An aspartate sitting beside a methionine on a short helix is the most distinctive feature of this site on an EthD domain-containing protein from a Gammaproteobacteria bacterium. Nearby runs a loop with valine, glycine and tyrosine, and the binder facing all this is a nanobody. The complexes here are computer models, and every binding outcome is a prediction drawn from them, with nothing measured.

Target: MAKYLFLAFTNPRSAAQEDEFNQWYTQNHVVDVLNVPGFVSARRFRLAPAQFPLADQAHTLRYLALYEMETDDPAATLREVVARVGTADMQYINAFDMDTLQASLFEEIMPLVQAREVQRPPRT

Starting nanobody: QVQLQESGGGLVQPGGSLRLSCAASGSLSSFQWTGWYRQTPGNQRELVATIFSGGSTNYADSLKGRFTISRENAENTVYLQMNSLKPEDTAIYYCKYLDVINLNRRYDYWGQGTQVTVSS

Computed backbone of the complex, before any changes:
């Protein structure tokens, strides 16, 4: 099976709904996505105050859900997600901003490498 | 290709009711999300209510159960029932329709807007 990252970039609908958005996302939505065959793990991140200054971008999406996905047919796996959206298997709340949702699927082209595995001696 | 037909706006007294419709026609897919939004002059559009084709609904908290969104499957029509209308509900109401054509691409469509005016 090939390995992928499915990245969902999201916002709460409003600042007042941010806590509700995060609680629902972590406790309910992540589980609903992981129940789709092919999804193997999830982590959530918030946009950090510190950003890399050599990259030019506007940071308009404040939350990231990172899913590892392993499948022989990524299009079919993503179609199953779409089929569940808004059903009893994947219910949404008003605190989720559907208008600004962005998502991307990335294929793994290098296996995980740990920093300790590639340490170089100090250069003199 | 999807076309949206909005109707049901108008002038009403405080405490009255209106029912807005958003009828979608054309090539429709198995996934449809509809949102009703409203906008007053000088402000951004705000979400009022949403409905998924799978039946899930959500409402803006500020509406306190006065509005109900529903879907007529046979006609691909989404309704917004607005009860106990107040002057602050005066706005242009827009429907937004989201479809995934051929389960491959997302398409967003907006209606033309319909005016709701609540005045004594």
């Amino acid at each position: 099976m090939a390995k992928y990252l499915f990245l969902a970039f999201t916002n709460p609908r409003s600042a007042a709904q941010e806590d509700e958005f995060n609680q629902w996302y972590t406790q309910n939505h992540v589980v609903d996505v992981l129940n789709v065959p092919g999804f193997v793990s999830a982590r959530r991140f918030r946009l950090a105050p510190a950003q890399f200054p050599l990259a030019d971008q506007a940071h308009t999406l404040r939350y990231l859900a990172l899913y590892e996905m392993e499948t022989d047919d990524p299009a079919a796996t993503l179609r199953e997600v779409v089929a569940r959206v808004g059903t009893a298997d994947m219910q949404y709340i008003n605190a989720f901003d559907m208008d600004t949702l962005q998502a991307s699927l990335f294929e793994e082209i290098m296996p995980l490498v740990q920093a300790r595995e590639v340490q170089r001696p100090p250069r003199t | 290709q999807v076309q949206l037909q909005e109707s049901g706006g108008g002038l009403v007294q405080p405490g009255g009711s209106l029912r807005l419709s958003c009828a979608a026609s054309g090539s429709l897919s198995s996934f449809q999300w509809t949102g009703w939004y409203r906008q007053t002059p000088g402000n951004q559009r705000e979400l009022v209510a949403t409905i998924f084709s799978g039946g899930s609904t959500n409402y803006a908290d500020s509406l306190k159960g006065r509005f109900t969104i529903s879907r007529e499957n046979a006609e691909n029509t989404v309704y917004l029932q607005m009860n106990s209308l107040k002057p602050e509900d005066t706005a242009i109401y827009y429907c937004k329709y989201l479809d995934v054509i051929n389960l491959n691409r997302r398409y967003d469509y907006w209606g033309q807007g319909t005016q709701v005016t609540v005045s004594s």

Numbering runs sequentially along each chain, without an antibody scheme. At the start, the binder's K96 forms a salt bridge with that aspartate, target D99, while its W33 and L98 rest on target M98. In CDR2, F52 lies against target V85, G86, Y92 and M98, and S56 and N58 hydrogen-bond to the loop's backbone. Each variant is built on the baseline, the best design so far, and compared with it.

F31W with S56G is predicted to be harmless, though no improvement. In CDR1, tryptophan keeps phenylalanine's packing on target V82 and V85 and adds hydrogen bonds to their backbone. In CDR2, glycine gives up serine's hydrogen bond to target G86 and hardly reaches it. A gain and a loss may cancel, and the baseline stays.

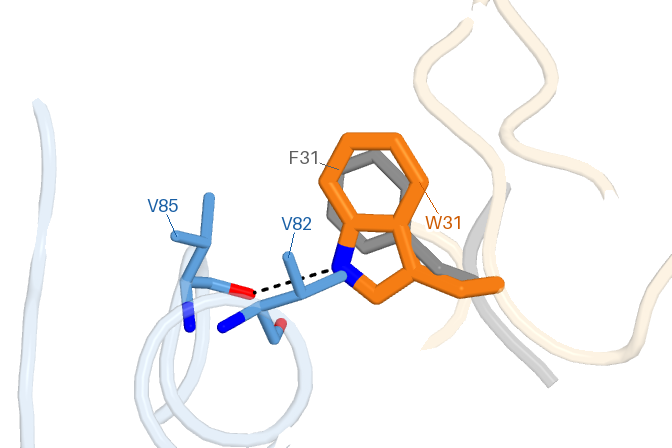
F31W beside target V82 and V85, with the old side chain gray, the new one orange and target residues blue. The close-ups each come from a single predicted structure, whose polar contacts are dashed; the text counts only contacts that most of the models share.

F52L with G54Q, both in CDR2, is predicted to diminish binding. Leucine still covers target V85 and G86 but misses Y92 and M98, which the phenyl ring reaches. Q54 settles against target T87, and the binder's W33 picks up V85 and Y92, apparently without making up for the ring.

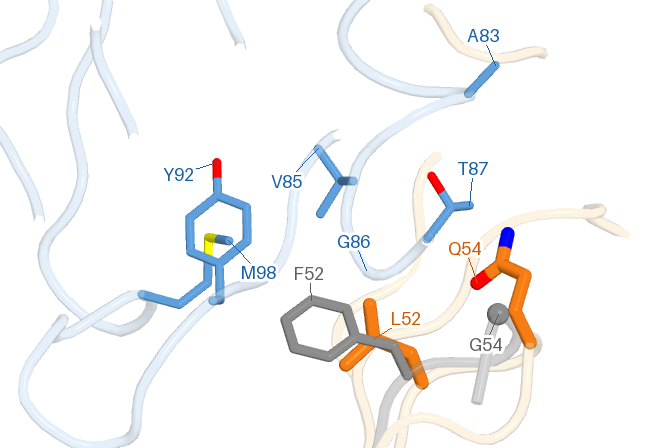
F52L and G54Q with target V85, G86, T87, Y92 and M98.

For F31Y with K96E, the predicted effect is strongly negative. No reliable pose emerges, so there are no new contacts to read. Tyrosine only adds a hydroxyl to the ring on target V82 and V85, whereas glutamate reverses the CDR3 charge paired with target D99. Repulsion is the likelier explanation.

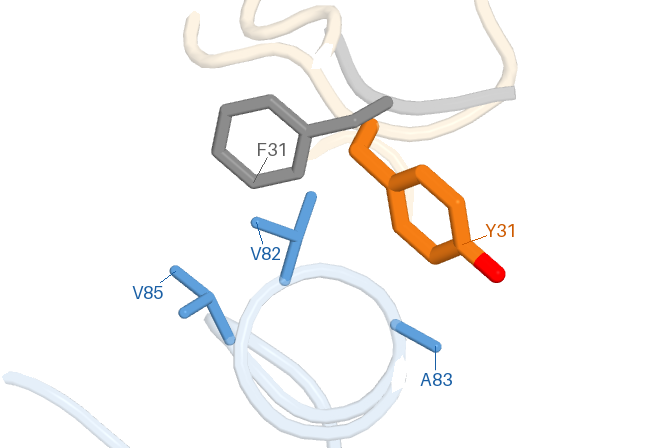
F31Y laid onto the earlier design's pose, near target V82, A83 and V85.

Pairing F31W with W33Y leaves predicted binding about where it was. W31 again bonds to the backbone of target V82 and V85. Y33, also in CDR1, stays on target M98 and uses its hydroxyl to bond to target R13, while the binder's L98 slips off M98. The extra hydrogen bonds bring no net gain, and neither change is kept.

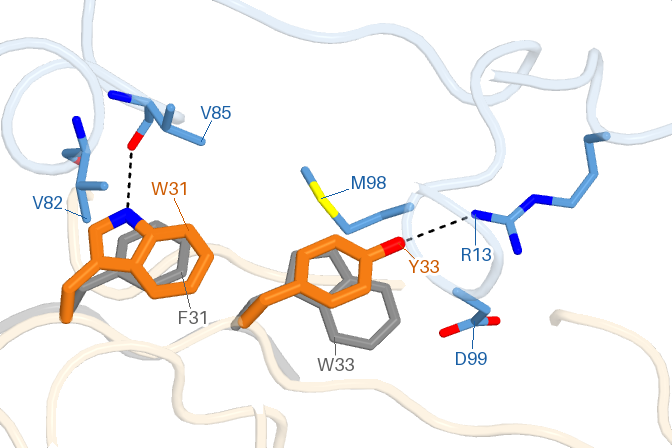
F31W and W33Y with target R13, V82, V85, M98 and D99.

W33Y with T57I is predicted to boost binding. Y33 again combines packing on target M98 with a hydrogen bond to R13, and the binder's L98 again loses M98. Position 57 in CDR2 has no stable target contact as either residue, but L103 in CDR3 gains packing on target A75 and L78. Isoleucine might act indirectly, though the credit cannot be divided. Both changes enter the baseline.

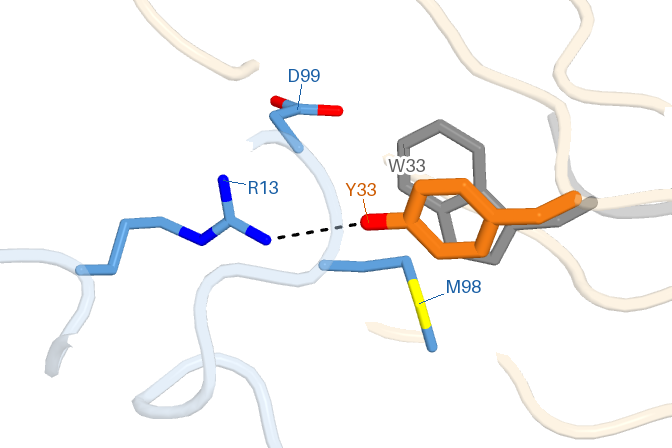
W33Y with target R13, M98 and D99.

V100I with Y107V, both in CDR3, is predicted to be harmful. Neither original residue holds the target steadily, and of the replacements only I100 grazes it, at V82. Elsewhere, the binder's F31 leaves target V82 and V85, and its Y33 switches from R13 to D99. The loops may be rearranging, but the direct contacts explain little.

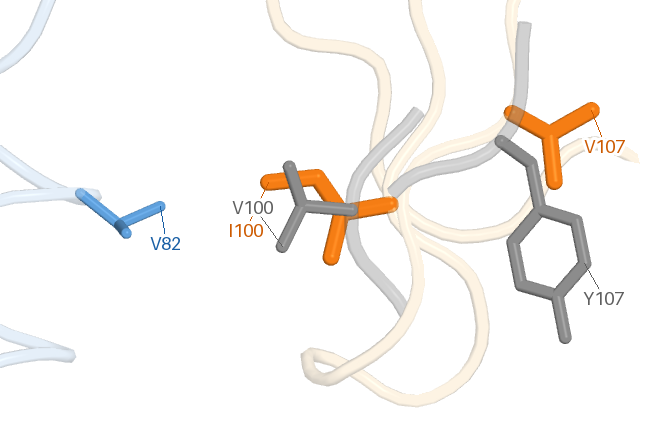
V100I and Y107V with target V82.

Q32L with R106Y is predicted to diminish binding sharply. In CDR1, leucine reaches target V85 where glutamine had no steady partner, while F31 loses its packing and Y33 turns from target R13 to D99. In CDR3, tyrosine loses arginine's hydrogen bonds to the backbone of target M98 and D99. Arginine's long, positive side chain suits backbone carbonyls, so its removal is a plausible cause.

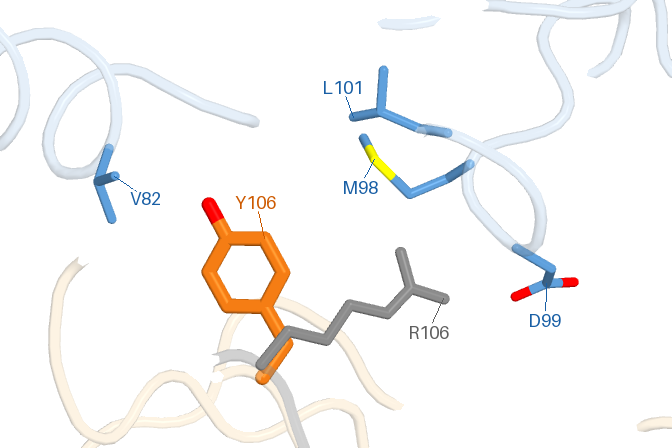
R106Y with target V82, M98, D99 and L101.

The predicted effect of F52G with G55L is severely negative, and the complex cannot be modeled with confidence. Glycine removes the ring spanning target V85, G86, Y92 and M98. Leucine adds bulk at a CDR2 position that only brushed target G86 and may need glycine's flexibility. Either could be responsible.

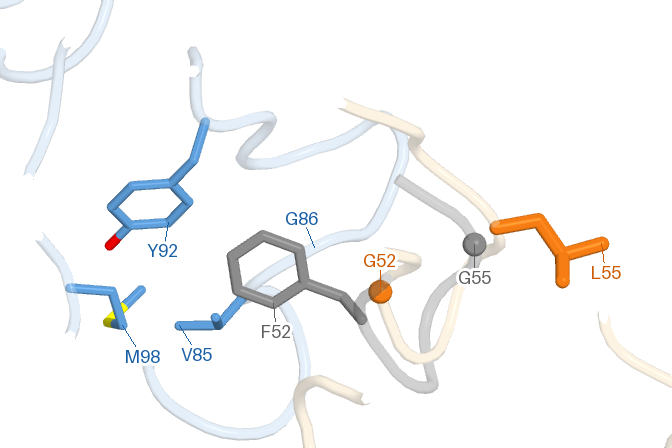
F52G and G55L with target V85, G86, Y92 and M98.

F52T with G54S is predicted to be very harmful. Threonine only skims target G86, leaving the rest of phenylalanine's patch uncovered, and S54 makes just glancing contact with target V85 through T87. The binder's S56 also loses its backbone-to-backbone bond with G86. A small polar residue seems a poor substitute for the ring.

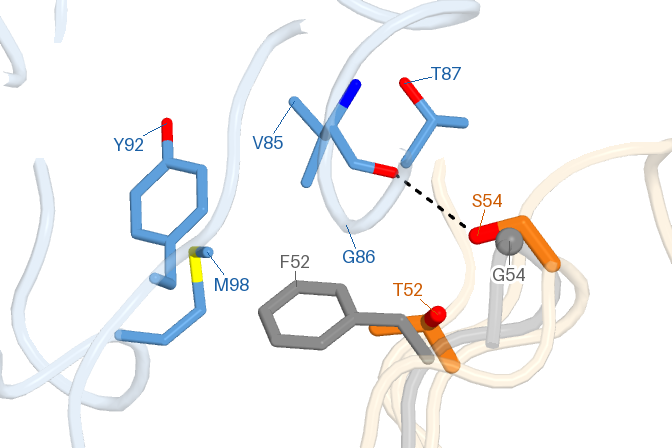
F52T and G54S with target V85, G86, T87, Y92 and M98.

N58P with R106I is predicted to diminish binding greatly, and yields no trustworthy pose. In the baseline, N58 bonds to the backbone of target Y92 and N94, and R106 to that of M98 and D99. Neither new side chain can form hydrogen bonds, and proline may also distort CDR2.

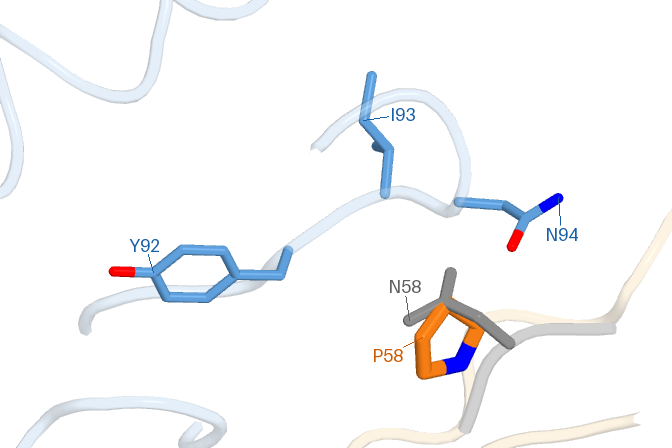
N58P with target Y92, I93 and N94.

With F52W and N58V, the predicted effect is strongly negative. Tryptophan covers the same target residues as phenylalanine, but valine loses asparagine's backbone bonds and its contact with target I93, retaining only packing on N94. The binder's F31 also lets go, and Y33 trades target R13 for D99. This points toward position 58, without clearing the larger ring.

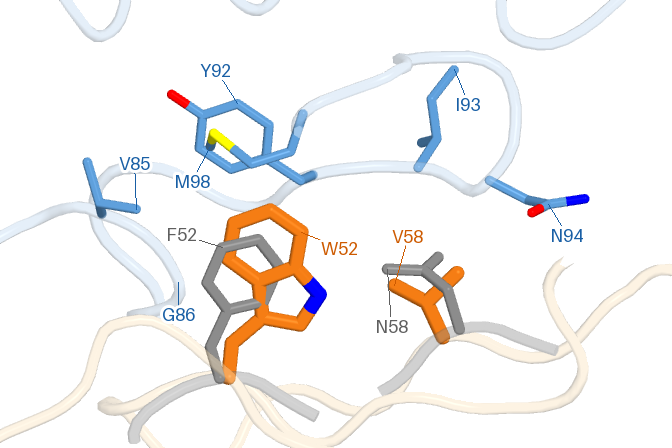
F52W and N58V with target V85, G86, Y92, I93, N94 and M98.

G54S with N58Y is predicted to be highly harmful. The local contacts look reasonable: S54 bonds to the backbone of target G86 and leans on T87, while Y58 keeps a bond to the Y92 backbone and packs against Y92 and I93. However, position 58 loses target N94, the binder's S56 comes off G86 entirely, and Y33 loses R13. The added bulk may unseat CDR2.

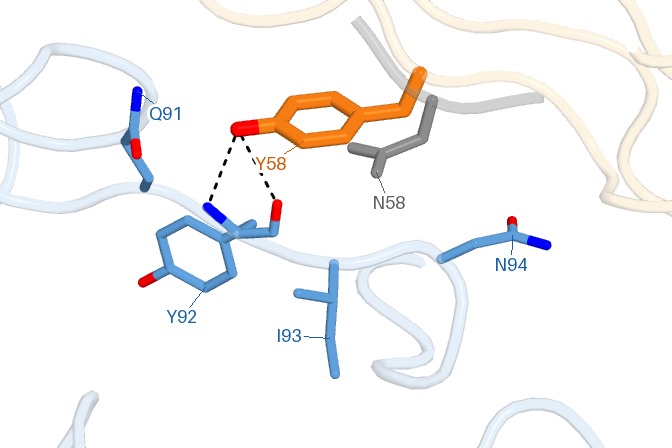
N58Y with target Q91, Y92, I93 and N94.

G54Q with N58R is predicted to diminish binding by a wide margin. Q54 rests on target T87, but R58 only grazes Y92 through N94, without asparagine's hydrogen bonds. The binder's S56 loses its backbone bond to G86 and Y33 its bond to R13, though R106 gains packing on D99. Having hydrogen-bond donors seems insufficient at 58, where length and shape probably matter too.

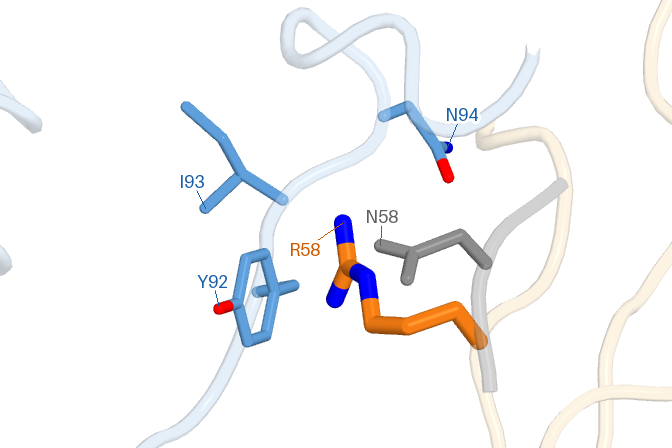
N58R with target Y92, I93 and N94.

G54W with K96H has a strongly negative predicted effect, with no dependable pose. Tryptophan puts a large ring where glycine sits close to target G86 and T87. Histidine is shorter than lysine and mostly neutral, so it is unlikely to preserve the salt bridge with target D99.

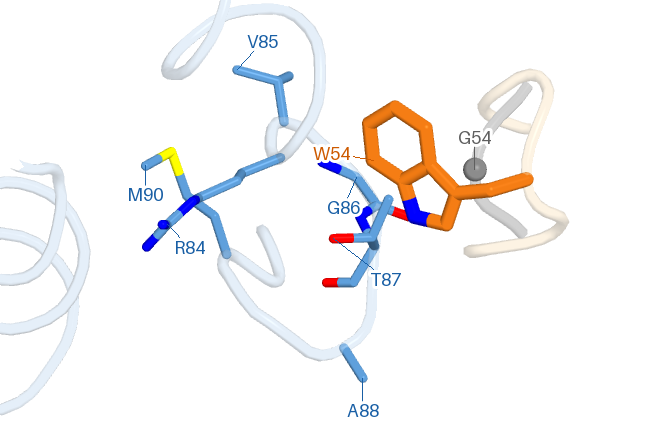
G54W laid onto the earlier design's pose, near target V85, G86, T87 and M90.

G55R with S56E is predicted to be very harmful. Arginine, like glycine, hardly meets target G86. Glutamate still lies against G86 but loses the backbone-to-backbone bond, while the binder's N58 loses its bond to target Y92 and L103 leaves L78. The new charges find no partners and may pull CDR2 out of register.

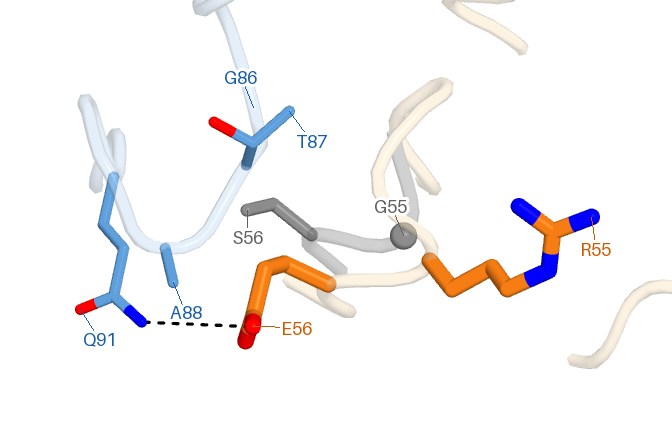
S56E and G55R with target G86, T87, A88 and Q91.

F31E with T34A, both in CDR1, is predicted to diminish binding. Glutamate abandons the ring's contact with target V82 and V85, as one might expect of a charge facing valines. Position 34 has no steady contact before or after, and the binder's Y33 moves from target R13 to D99.

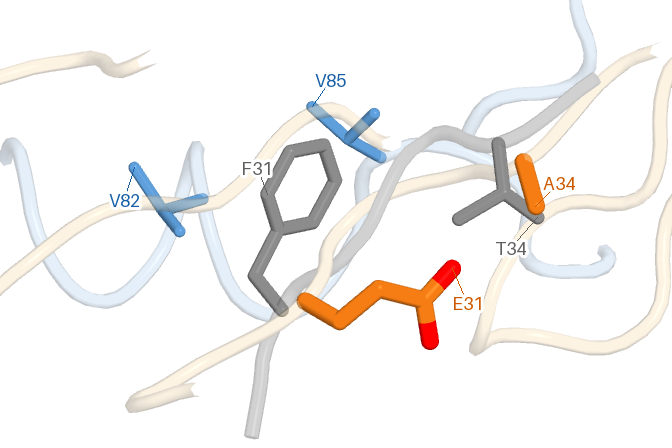
F31E and T34A with target V82 and V85.

Q32L with S56Q is predicted to be helpful. L32 gives a previously idle position hydrophobic contact with target V85 and M98, as F31 leaves V82 and V85. Q56 keeps serine's backbone bond and packing at target G86, extends across Q91 and Y92, and bonds to the Y92 backbone. The binder's G54 gains a backbone bond with target V85, R106 gains one to the L101 backbone, and Y33 switches from R13 to D99. Either change could be driving the gain, and both join the baseline.

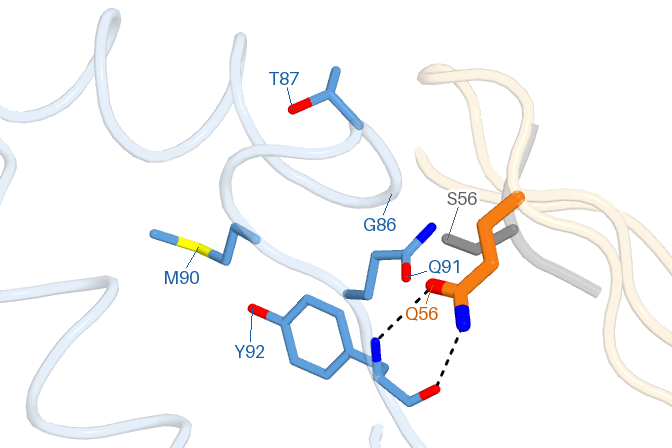
S56Q with target G86, T87, M90, Q91 and Y92.

T34A with N104R, in CDR1 and CDR3, is predicted to be harmless but brings no benefit. Neither position engages the target steadily, although the binder's L32 loses target M98, and the new bonds from G54 and R106 disappear. Tolerance of T34A here hints that F31E caused the earlier drop, albeit on a different baseline. Neither change is kept.

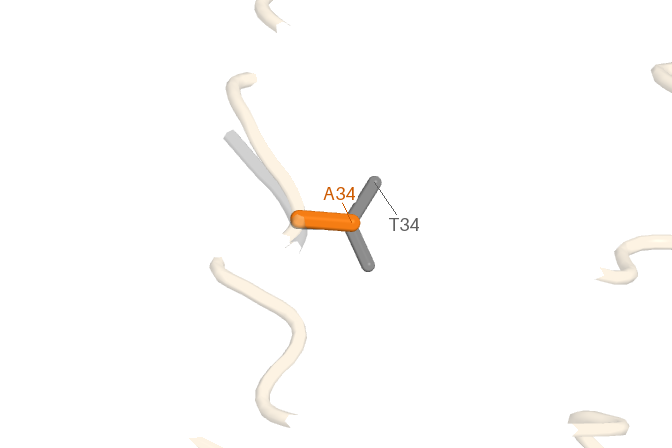
T34A, with no target residue close enough to be drawn.

The best design overall carries Q32L, W33Y, S56Q and T57I. It has a confidently modeled interface and is predicted to bind far better than the start.

Final nanobody: QVQLQESGGGLVQPGGSLRLSCAASGSLSSFLYTGWYRQTPGNQRELVATIFSGGQINYADSLKGRFTISRENAENTVYLQMNSLKPEDTAIYYCKYLDVINLNRRYDYWGQGTQVTVSS

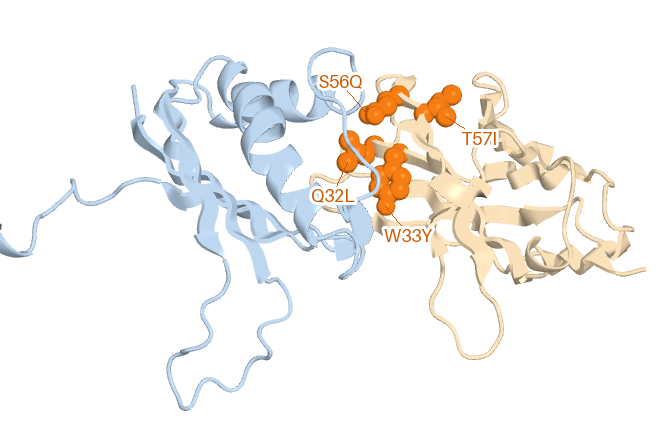
The whole final complex, with the target pale blue, the binder pale orange and side chains that differ from the start as orange spheres.

The predictions favor a binder that covers the target's hydrophobic V85, Y92 and M98 while hydrogen-bonding to the backbone around them. That means phenylalanine at binder position 52, supported by leucine at 32 and tyrosine at 33. Along the target loop, they favor glycine at 54 and 55, a neutral glutamine at 56 reaching from G86 to Y92, and a compact asparagine at 58. Around target D99, they favor lysine at 96 for the salt bridge, hydroxyls from Y33 and framework Y37, and arginine at 106 for the neighboring backbone.

Because the changes came in pairs, these preferences are inferences. The predictions argue against shrinking the ring at 52, adding side chains at 54 or 55, replacing N58 or R106, removing the positive charge at 96, and putting acids at 31 or 56. They also suggest that a new contact is worth little if it displaces CDR2 from the target's backbone.